# Reshaping a minibinder for FliJ

The target is the flagellar export protein FliJ from Limnobacter.

Target sequence: MSNALVLLKDRIGIQVSELETHMALIQGNIVKGQRSIDMLTDYIRQYSEKLVTMRPEVPIHDELLPLINGIELRAHNTFAARLMTALTAQVQQNEQNQRYLARAMENLQVLKTRHKALEHVLEKRMQMRRLQETRREQKETDEMANSRHVRLVRGKTMVGGVR

Starting minibinder: MSSSFEKQQKSYIEEYEELIEEAEEIIKSNSDDDDDDDDDELREILRSILPLLKEILSFLKENLKFIIAFDSSSSSSFDFDFDFD

The predicted pose of the binder on its target:
């Protein structure tokens, strides 16, 4: 029975350590995710600014050239829109990692509280076991003293006459 | 024990795989036309974006592996259920 509580305490201790490791990895992913968001934002700005400079200011100029440029610009504009969608996905993923970290922190607090409660229970059991061993040893000592006292009352006591 | 984090990560991985394919198609499709300086500059910007997209895809795949591994590890614990939804 007491071995079962020690195994449970040790298992919860392993869970605490595993969760702390997991939380450190989530934190690192949040930092990396923000860096990726910042870099992608900057590249999207560069790409979009270049596309704006390529738009013709005089559309009545060269009807064949606008048609050719329109096809190429449409592909690039479609891709720019997809990059914006991809940026939104990274922002959402980073927000989910932050929510995940918050839930992990709540779970960590629960595990740490349970671990400390089990440590306290086991400490009390160890103290009670030592107290019971002390009482048993004192009882044995008292029984030895009582046996010596009975012998001293029945017989000669001068050998152990210590006052 | 499938989580909403796992489903979302898979969706993002698919989105980035498609985006990378499209970027490669755009870069490839205009390689024969040498005299368009503006298109060359756009392709150069795309060539800079492409490694970043691939790096992000790699992060998404590693994060998915981590989520799956952690969920498997938690299922072996005493009556203790980690729900990281």
């Amino acid at each position: 029975m007491s071995n079962a509580l020690v195994l449970l305490k040790d298992r919860i201790g392993i869970q605490v350590s595993e969760l702390e490791t997991h939380m450190a990895l989530i934190q690192g992913n949040i930092v990396k995710g923000q860096r990726s968001i910042d870099m992608l934002t900057d590249y999207i700005r560069q790409y979009s600014e270049k596309l704006v400079t390529m738009r013709p200011e005089v559309p009545i100029h060269d009807e064949l050239l606008p048609l050719i440029n329109g096809i190429e610009l449409r592909a690039h504009n479609t891709f720019a829109a997809r990059l914006m969608t991809a940026l939104t996905a990274q922002v959402q993923q980073n927000e989910q990692n932050q929510r995940y970290l918050a839930r992990a922190m709540e779970n960590l607090q629960v595990l740490k509280t349970r671990h400390k409660a089990l440590e306290h229970v086991l400490e009390k059991r160890m103290q009670m076991r030592r107290l019971q061993e002390t009482r048993r040893e004192q009882k044995e000592t008292d029984e030895m003293a009582n046996s010596r006292h009975v012998r001293l009352v029945r017989g000669k006591t001068m050998v152990g006459g210590v006052r | 024990m499938s989580s909403s984090f796992e489903k979302q990560q898979k969706s993002y991985i698919e989105e980035y795989e498609e985006l990378i394919e499209e970027a490669e198609e755009i870069i490839k499709s205009n390689s024969d036309d040498d005299d368009d300086d503006d298109d060359d500059e756009l392709r150069e910007i795309l060539r800079s974006i492409l490694p970043l997209l691939k790096e992000i895809l790699s992060f998404l795949k590693e994060n998915l592996k981590f989520i799956i591994a952690f969920d498997s590890s938690s299922s072996s614990s005493f009556d203790f259920d980690f729900d990281f939804d």

All structures and binding effects here are computed predictions, so experiments might disagree.

## 1. I26L+L52V

The binder's Ile26, in its first helix, rests against FliJ's Phe79, while its Leu52, in the second, meets FliJ's Met39, Leu40 and Tyr43. I26L+L52V is expected to improve binding.

Val52 keeps the same partners, and Leu26 adds FliJ's His76. The binder's Asp39 loses its hydrogen bond to that histidine, but its Asp36 escapes the like charge of FliJ's Glu72. Better hydrophobic fit may explain the gain, though neither substitution can take sole credit. This mutant becomes the template, the design that further substitutions build on.

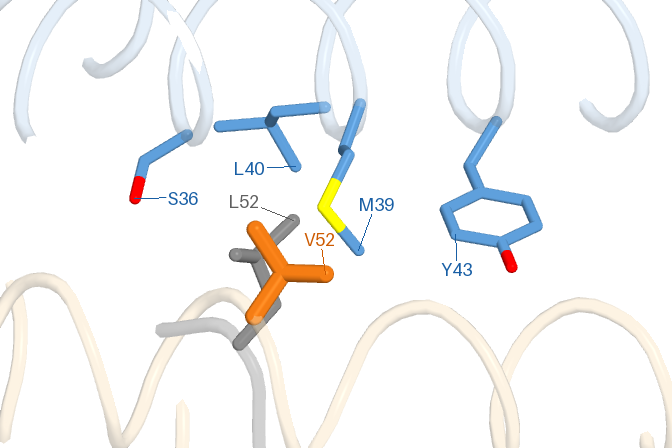
L52V beside FliJ's Ser36, Met39, Leu40 and Tyr43, with the old side chain gray, the new one orange and target residues blue. Each close-up shows one of several predicted models, with close polar atoms joined by dashes; the discussion ignores those that don't recur across predictions.

## 2. I49D+F80L

The binder's Ile49, in the second helix, nestles among FliJ's Tyr43, Tyr47 and Leu83; its tail residue Phe80 touches FliJ's Leu19, Tyr100 and Asn107. The predicted outcome of I49D+F80L is a greatly destabilized complex.

No reliable binding arrangement emerges, so there are no new contacts to inspect. Burying a charged aspartate among hydrophobic side chains is the likely problem, although F80L may contribute.

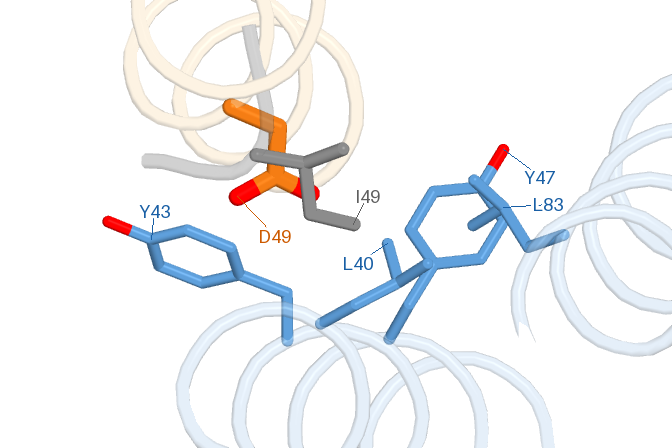
I49D with FliJ's Leu40, Tyr43, Tyr47 and Leu83.

## 3. L42D+F78S

Leu42, on the binder's second helix, is surrounded by FliJ's Tyr47, Lys50, Leu51, Met54 and His76, and the tail's Phe78 touches FliJ's Gln15. With L42D+F78S engineered in, the target is predicted to find the binder a far looser partner.

Asp42 only grazes FliJ's Lys50 and Met54, Ser78 has no lasting partner, and the binder's Asp38 loses its salt bridge to Lys50. Trading a well-enclosed leucine for a charge probably does most of the damage, though it is not tested alone.

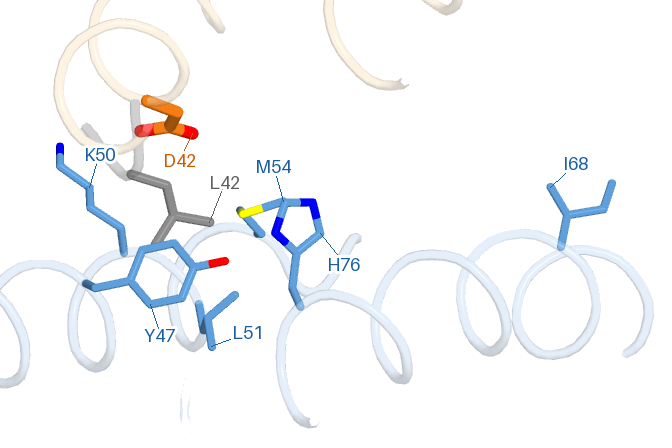
L42D with FliJ's Tyr47, Lys50, Leu51, Met54 and His76.

## 4. Y12T+N30L

The binder's first-helix Tyr12 lies against FliJ's Ala89 and Gln93, and its loop residue Asn30 hydrogen-bonds to FliJ's Glu72. In the Y12T+N30L mutant, modelled binding is about as strong as in the template.

Thr12 just brushes FliJ's Gln90, while Leu30 settles against FliJ's His76. The new packing may offset the lost contacts. Neither substitution is kept.

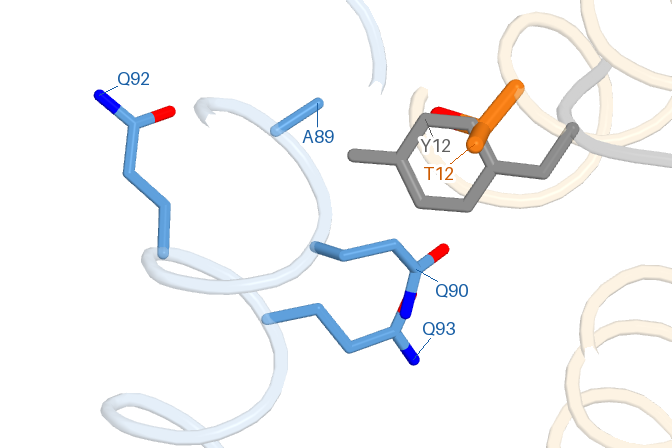
Y12T with FliJ's Ala89, Gln90, Gln92 and Gln93.

## 5. D35V+D36V

In the loop between the binder's helices, Asp35 has no regular partner and Asp36 only skims FliJ's Ile68. D35V+D36V is expected to leave binding about as it is.

Neither valine holds on to the target. Hydrophobic side chains presumably offer little without a surface to cover, and the template stands.

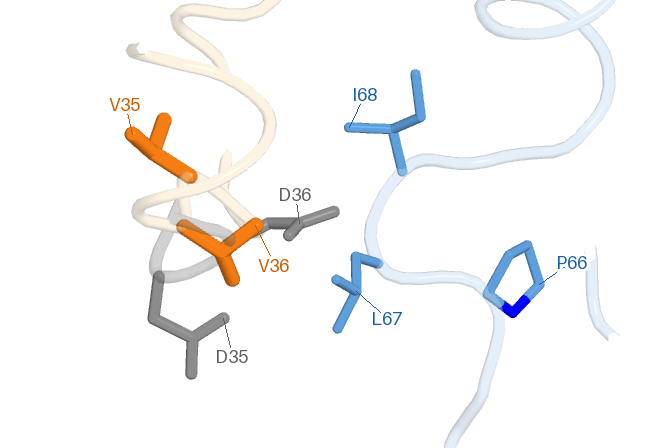
D35V+D36V with FliJ's Pro66, Leu67 and Ile68.

## 6. I56V+F78Y

The binder's second-helix Ile56 touches FliJ's Ser36 and Gln90, and its Phe78 meets FliJ's Gln15. The computed outcome of I56V+F78Y is a complex of much the same stability.

The shorter Val56 retains only Gln90, while Tyr78 hydrogen-bonds to FliJ's Glu18. A small packing loss and a polar gain may cancel, and the pair is set aside.

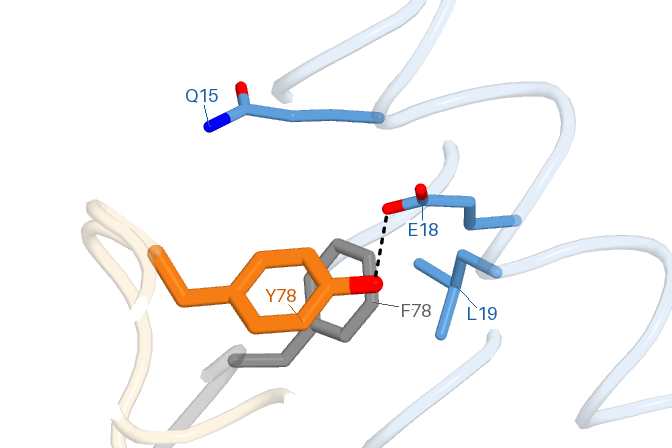
F78Y with FliJ's Gln15, Glu18 and Leu19, the old binder overlaid on the new pose.

## 7. L19A+F70A

The binder's Leu19, in the first helix, leans on FliJ's Phe79 and Arg82; its Phe70, in the second, leans on FliJ's His22. If L19A+F70A is introduced, the target is expected to find an essentially unchanged partner.

Ala19 keeps Arg82, and Ala70 loses contact. New hydrogen bonds from the binder's Gln8 and Tyr12 to FliJ's Gln96 and Gln92 may compensate. Neither large side chain seems essential, though both stay in the template.

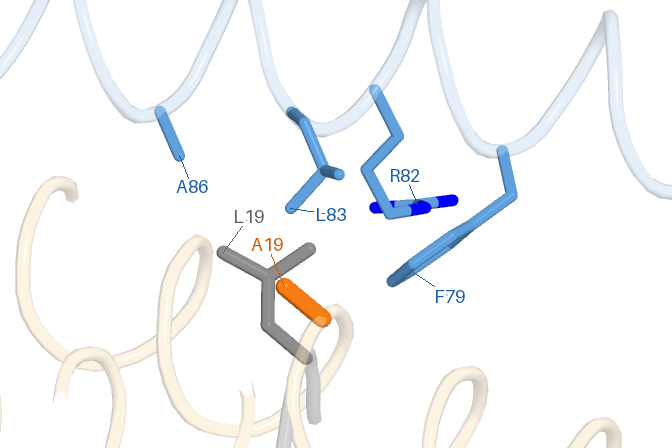
L19A with FliJ's Phe79, Arg82, Leu83 and Ala86.

## 8. Q8K+F80D

The binder's first-helix Gln8 lightly touches FliJ's Gln96, and its Phe80 sits against FliJ's Leu19, Tyr100 and Asn107. In the Q8K+F80D mutant, predicted binding roughly matches the template's.

Lys8 remains marginal, and Asp80 merely grazes FliJ's Leu8. The pair is not retained, but tolerance of losing Phe80 suggests that I49D drove the second mutant's result.

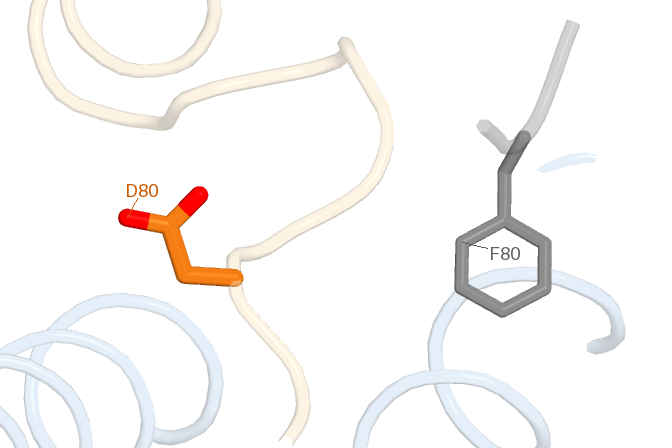
F80D, the old binder overlaid on the new pose, with no target residue near enough to draw.

## 9. Y12T+Y16Q

The binder's Tyr12 covers FliJ's Ala89 and Gln93. A turn along, its Tyr16 touches FliJ's Ala86 and Gln90 and hydrogen-bonds to the Ala86 backbone. Y12T+Y16Q is expected to make little difference to binding.

The binder shifts, both new residues hydrogen-bond with FliJ's Gln15, and the binder's Glu18 loses its salt bridge to FliJ's Arg82. Given the shift, this says little about the tyrosines' value in the original pose. The template keeps both.

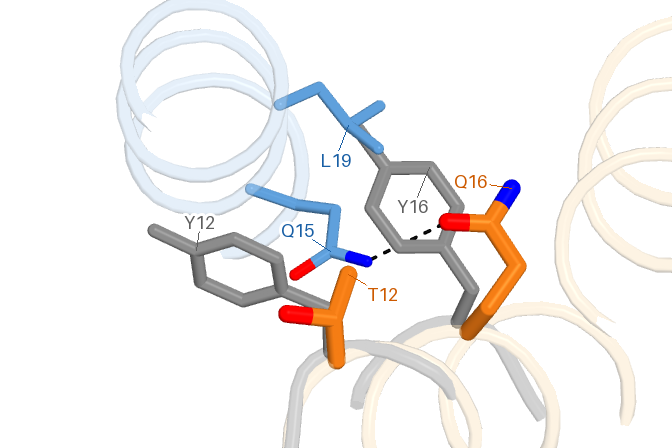
Y12T+Y16Q with FliJ's Gln15 and Leu19, the old binder overlaid on the new pose.

## 10. E41Y+F84T

The binder's second-helix Glu41 forms a salt bridge with FliJ's Lys50, and the tail's Phe84 touches FliJ's Tyr100. The modelled outcome of E41Y+F84T is a complex about as stable as before.

Tyr41 still lies along Lys50 without the charge pairing, and Thr84 lets go. Neither lost interaction appears critical, and the template is unchanged.

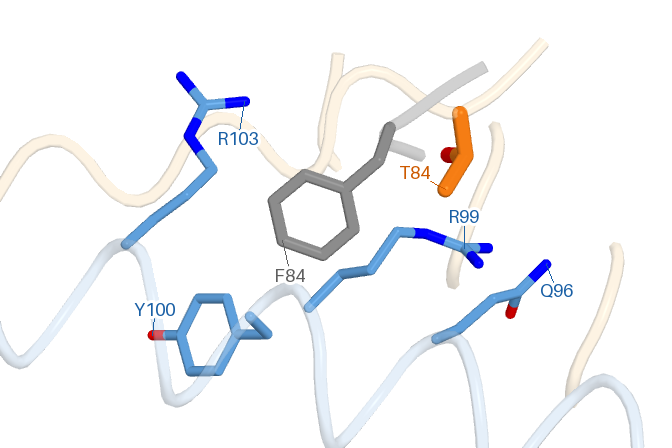
F84T with FliJ's Gln96, Arg99, Tyr100 and Arg103.

## 11. N63Q+D81S

The binder's second-helix Asn63 hydrogen-bonds to FliJ's Asn29, while the tail's Asp81 skims FliJ's Tyr100. With N63Q+D81S built in, the target is predicted to find a similarly tight partner.

Gln63 loses the hydrogen bond but stays loosely beside FliJ's Asn29, Gln93 and Asn97; Ser81 makes no lasting contact. Another amide seems acceptable in this polar patch, though the pair is not adopted.

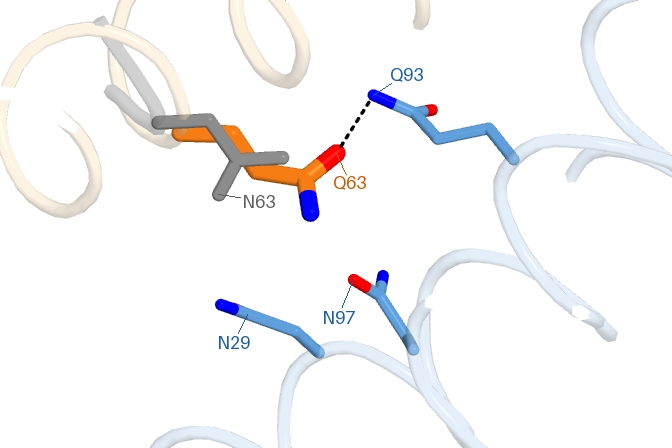
N63Q with FliJ's Asn29, Gln93 and Asn97.

## 12. F5H+N63F

Phe5, early in the binder's first helix, brushes FliJ's Gln96, and the binder's Asn63 has its hydrogen bond to FliJ's Asn29. In the F5H+N63F mutant, computed binding is weaker than in the template.

The binder takes a different pose, with His5 free and Phe63 against FliJ's His22, Ile26 and Tyr100. A bulky ring may suit the polar patch poorly, although F5H could share the blame.

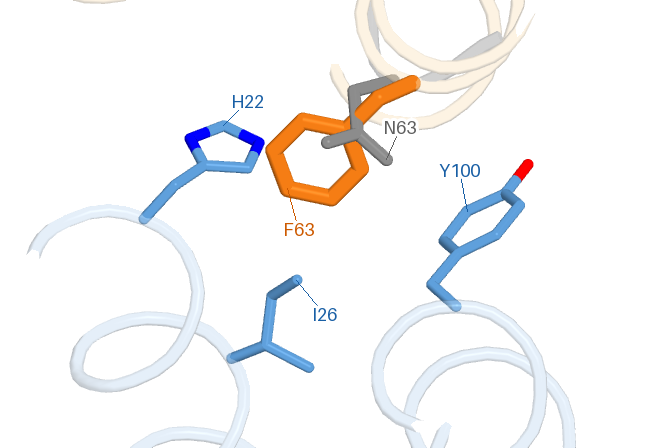
N63F with FliJ's His22, Ile26 and Tyr100, the old binder overlaid on the new pose.

## 13. S48K+F66S

On the binder's second helix, Ser48 touches FliJ's Tyr43, and Phe66 rests on FliJ's His22 and Leu25. S48K+F66S is expected to strengthen binding.

Lys48 stays against Tyr43, while Ser66 only grazes FliJ's His22, Ile26 and Asn29. The binder's Ile67 now reaches Ile26, and its Gln8 and Asn63 gain hydrogen bonds to FliJ's Gln96 and Asn97. Lysine's long chain may cover the tyrosine better, or losing the ring may let neighbors settle; the two effects are not separated. This mutant becomes the template.

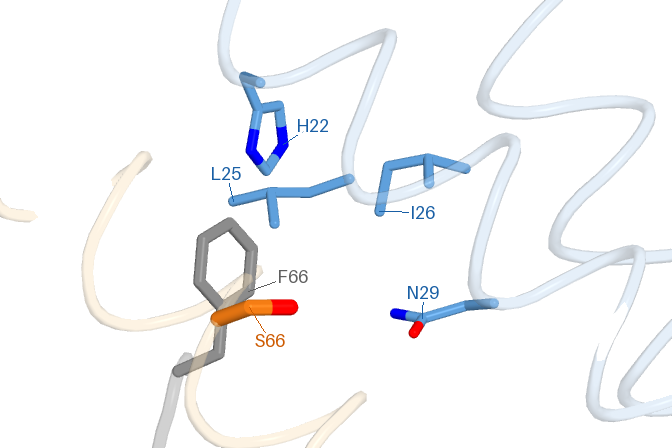
F66S with FliJ's His22, Leu25, Ile26 and Asn29.

## 14. S66L+F84Y

The binder's Ser66 skims FliJ's His22, Ile26 and Asn29, and its Phe84 now lacks a regular partner. The predicted outcome of S66L+F84Y is a complex of similar stability.

Leu66 fits against FliJ's His22, Leu25 and Ile26, and Tyr84 brushes FliJ's Arg103. The contacts do not explain why extra packing brings no gain. The pair is dropped.

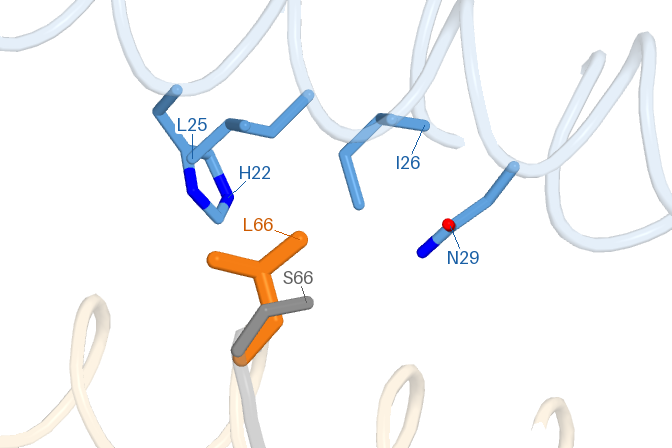
S66L with FliJ's His22, Leu25, Ile26 and Asn29.

## 15. L19I+L60Y

The binder's Leu19 meets FliJ's Phe79 and Arg82, and its second-helix Leu60 meets FliJ's Gln93. If L19I+L60Y is engineered in, the target is expected to find the binder about as tight a partner.

Both positions keep their partners, and Tyr60 adds a hydrogen bond to FliJ's Gln90. Losses elsewhere, including the bond from the binder's Asn63 to FliJ's Asn29, may offset it. The template stays.

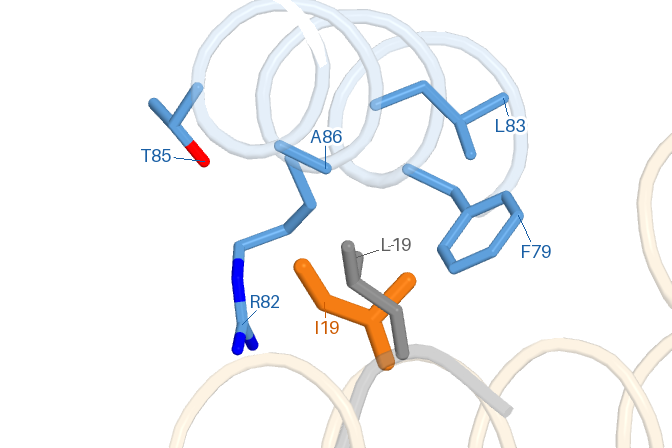
L19I with FliJ's Phe79, Arg82, Leu83, Thr85 and Ala86.

## What FliJ wants from a binder

The best design carries I26L+S48K+L52V+F66S and is predicted to bind far better than the starting one.

Final sequence: MSSSFEKQQKSYIEEYEELIEEAEELIKSNSDDDDDDDDDELREILRKILPVLKEILSFLKENLKSIIAFDSSSSSSFDFDFDFD

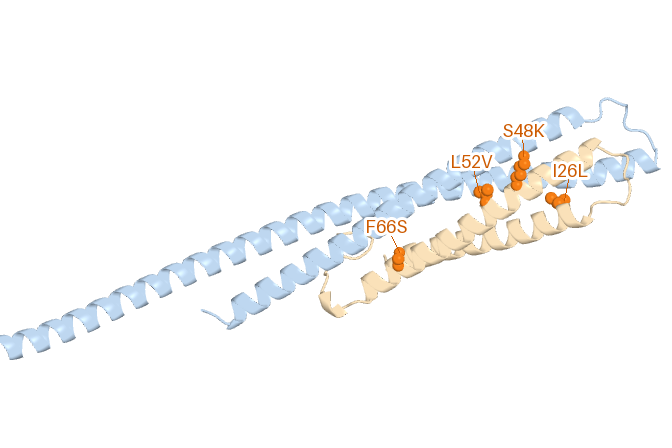
The final complex, with FliJ pale blue, the binder pale orange and side chains that differ from the start as orange spheres.

The predictions favor hydrophobic side chains at binder positions 42 and 49, facing FliJ's patch of Tyr43, Tyr47, Leu51, Met54 and Leu83. Around that core they favor the binder's aliphatic Leu26 with Val52, and its long Lys48 with a residue smaller than phenylalanine at 66, each supported only as a pair. Position 63 seems best suited to an amide, facing FliJ's Asn29 and Asn97.

They argue against aspartate at binder positions 42 or 49 and, less strongly, phenylalanine at 63. Adding hydrophobic residues to the connecting loop or swapping the tail's aromatic rings shows no predicted benefit in the combinations tried.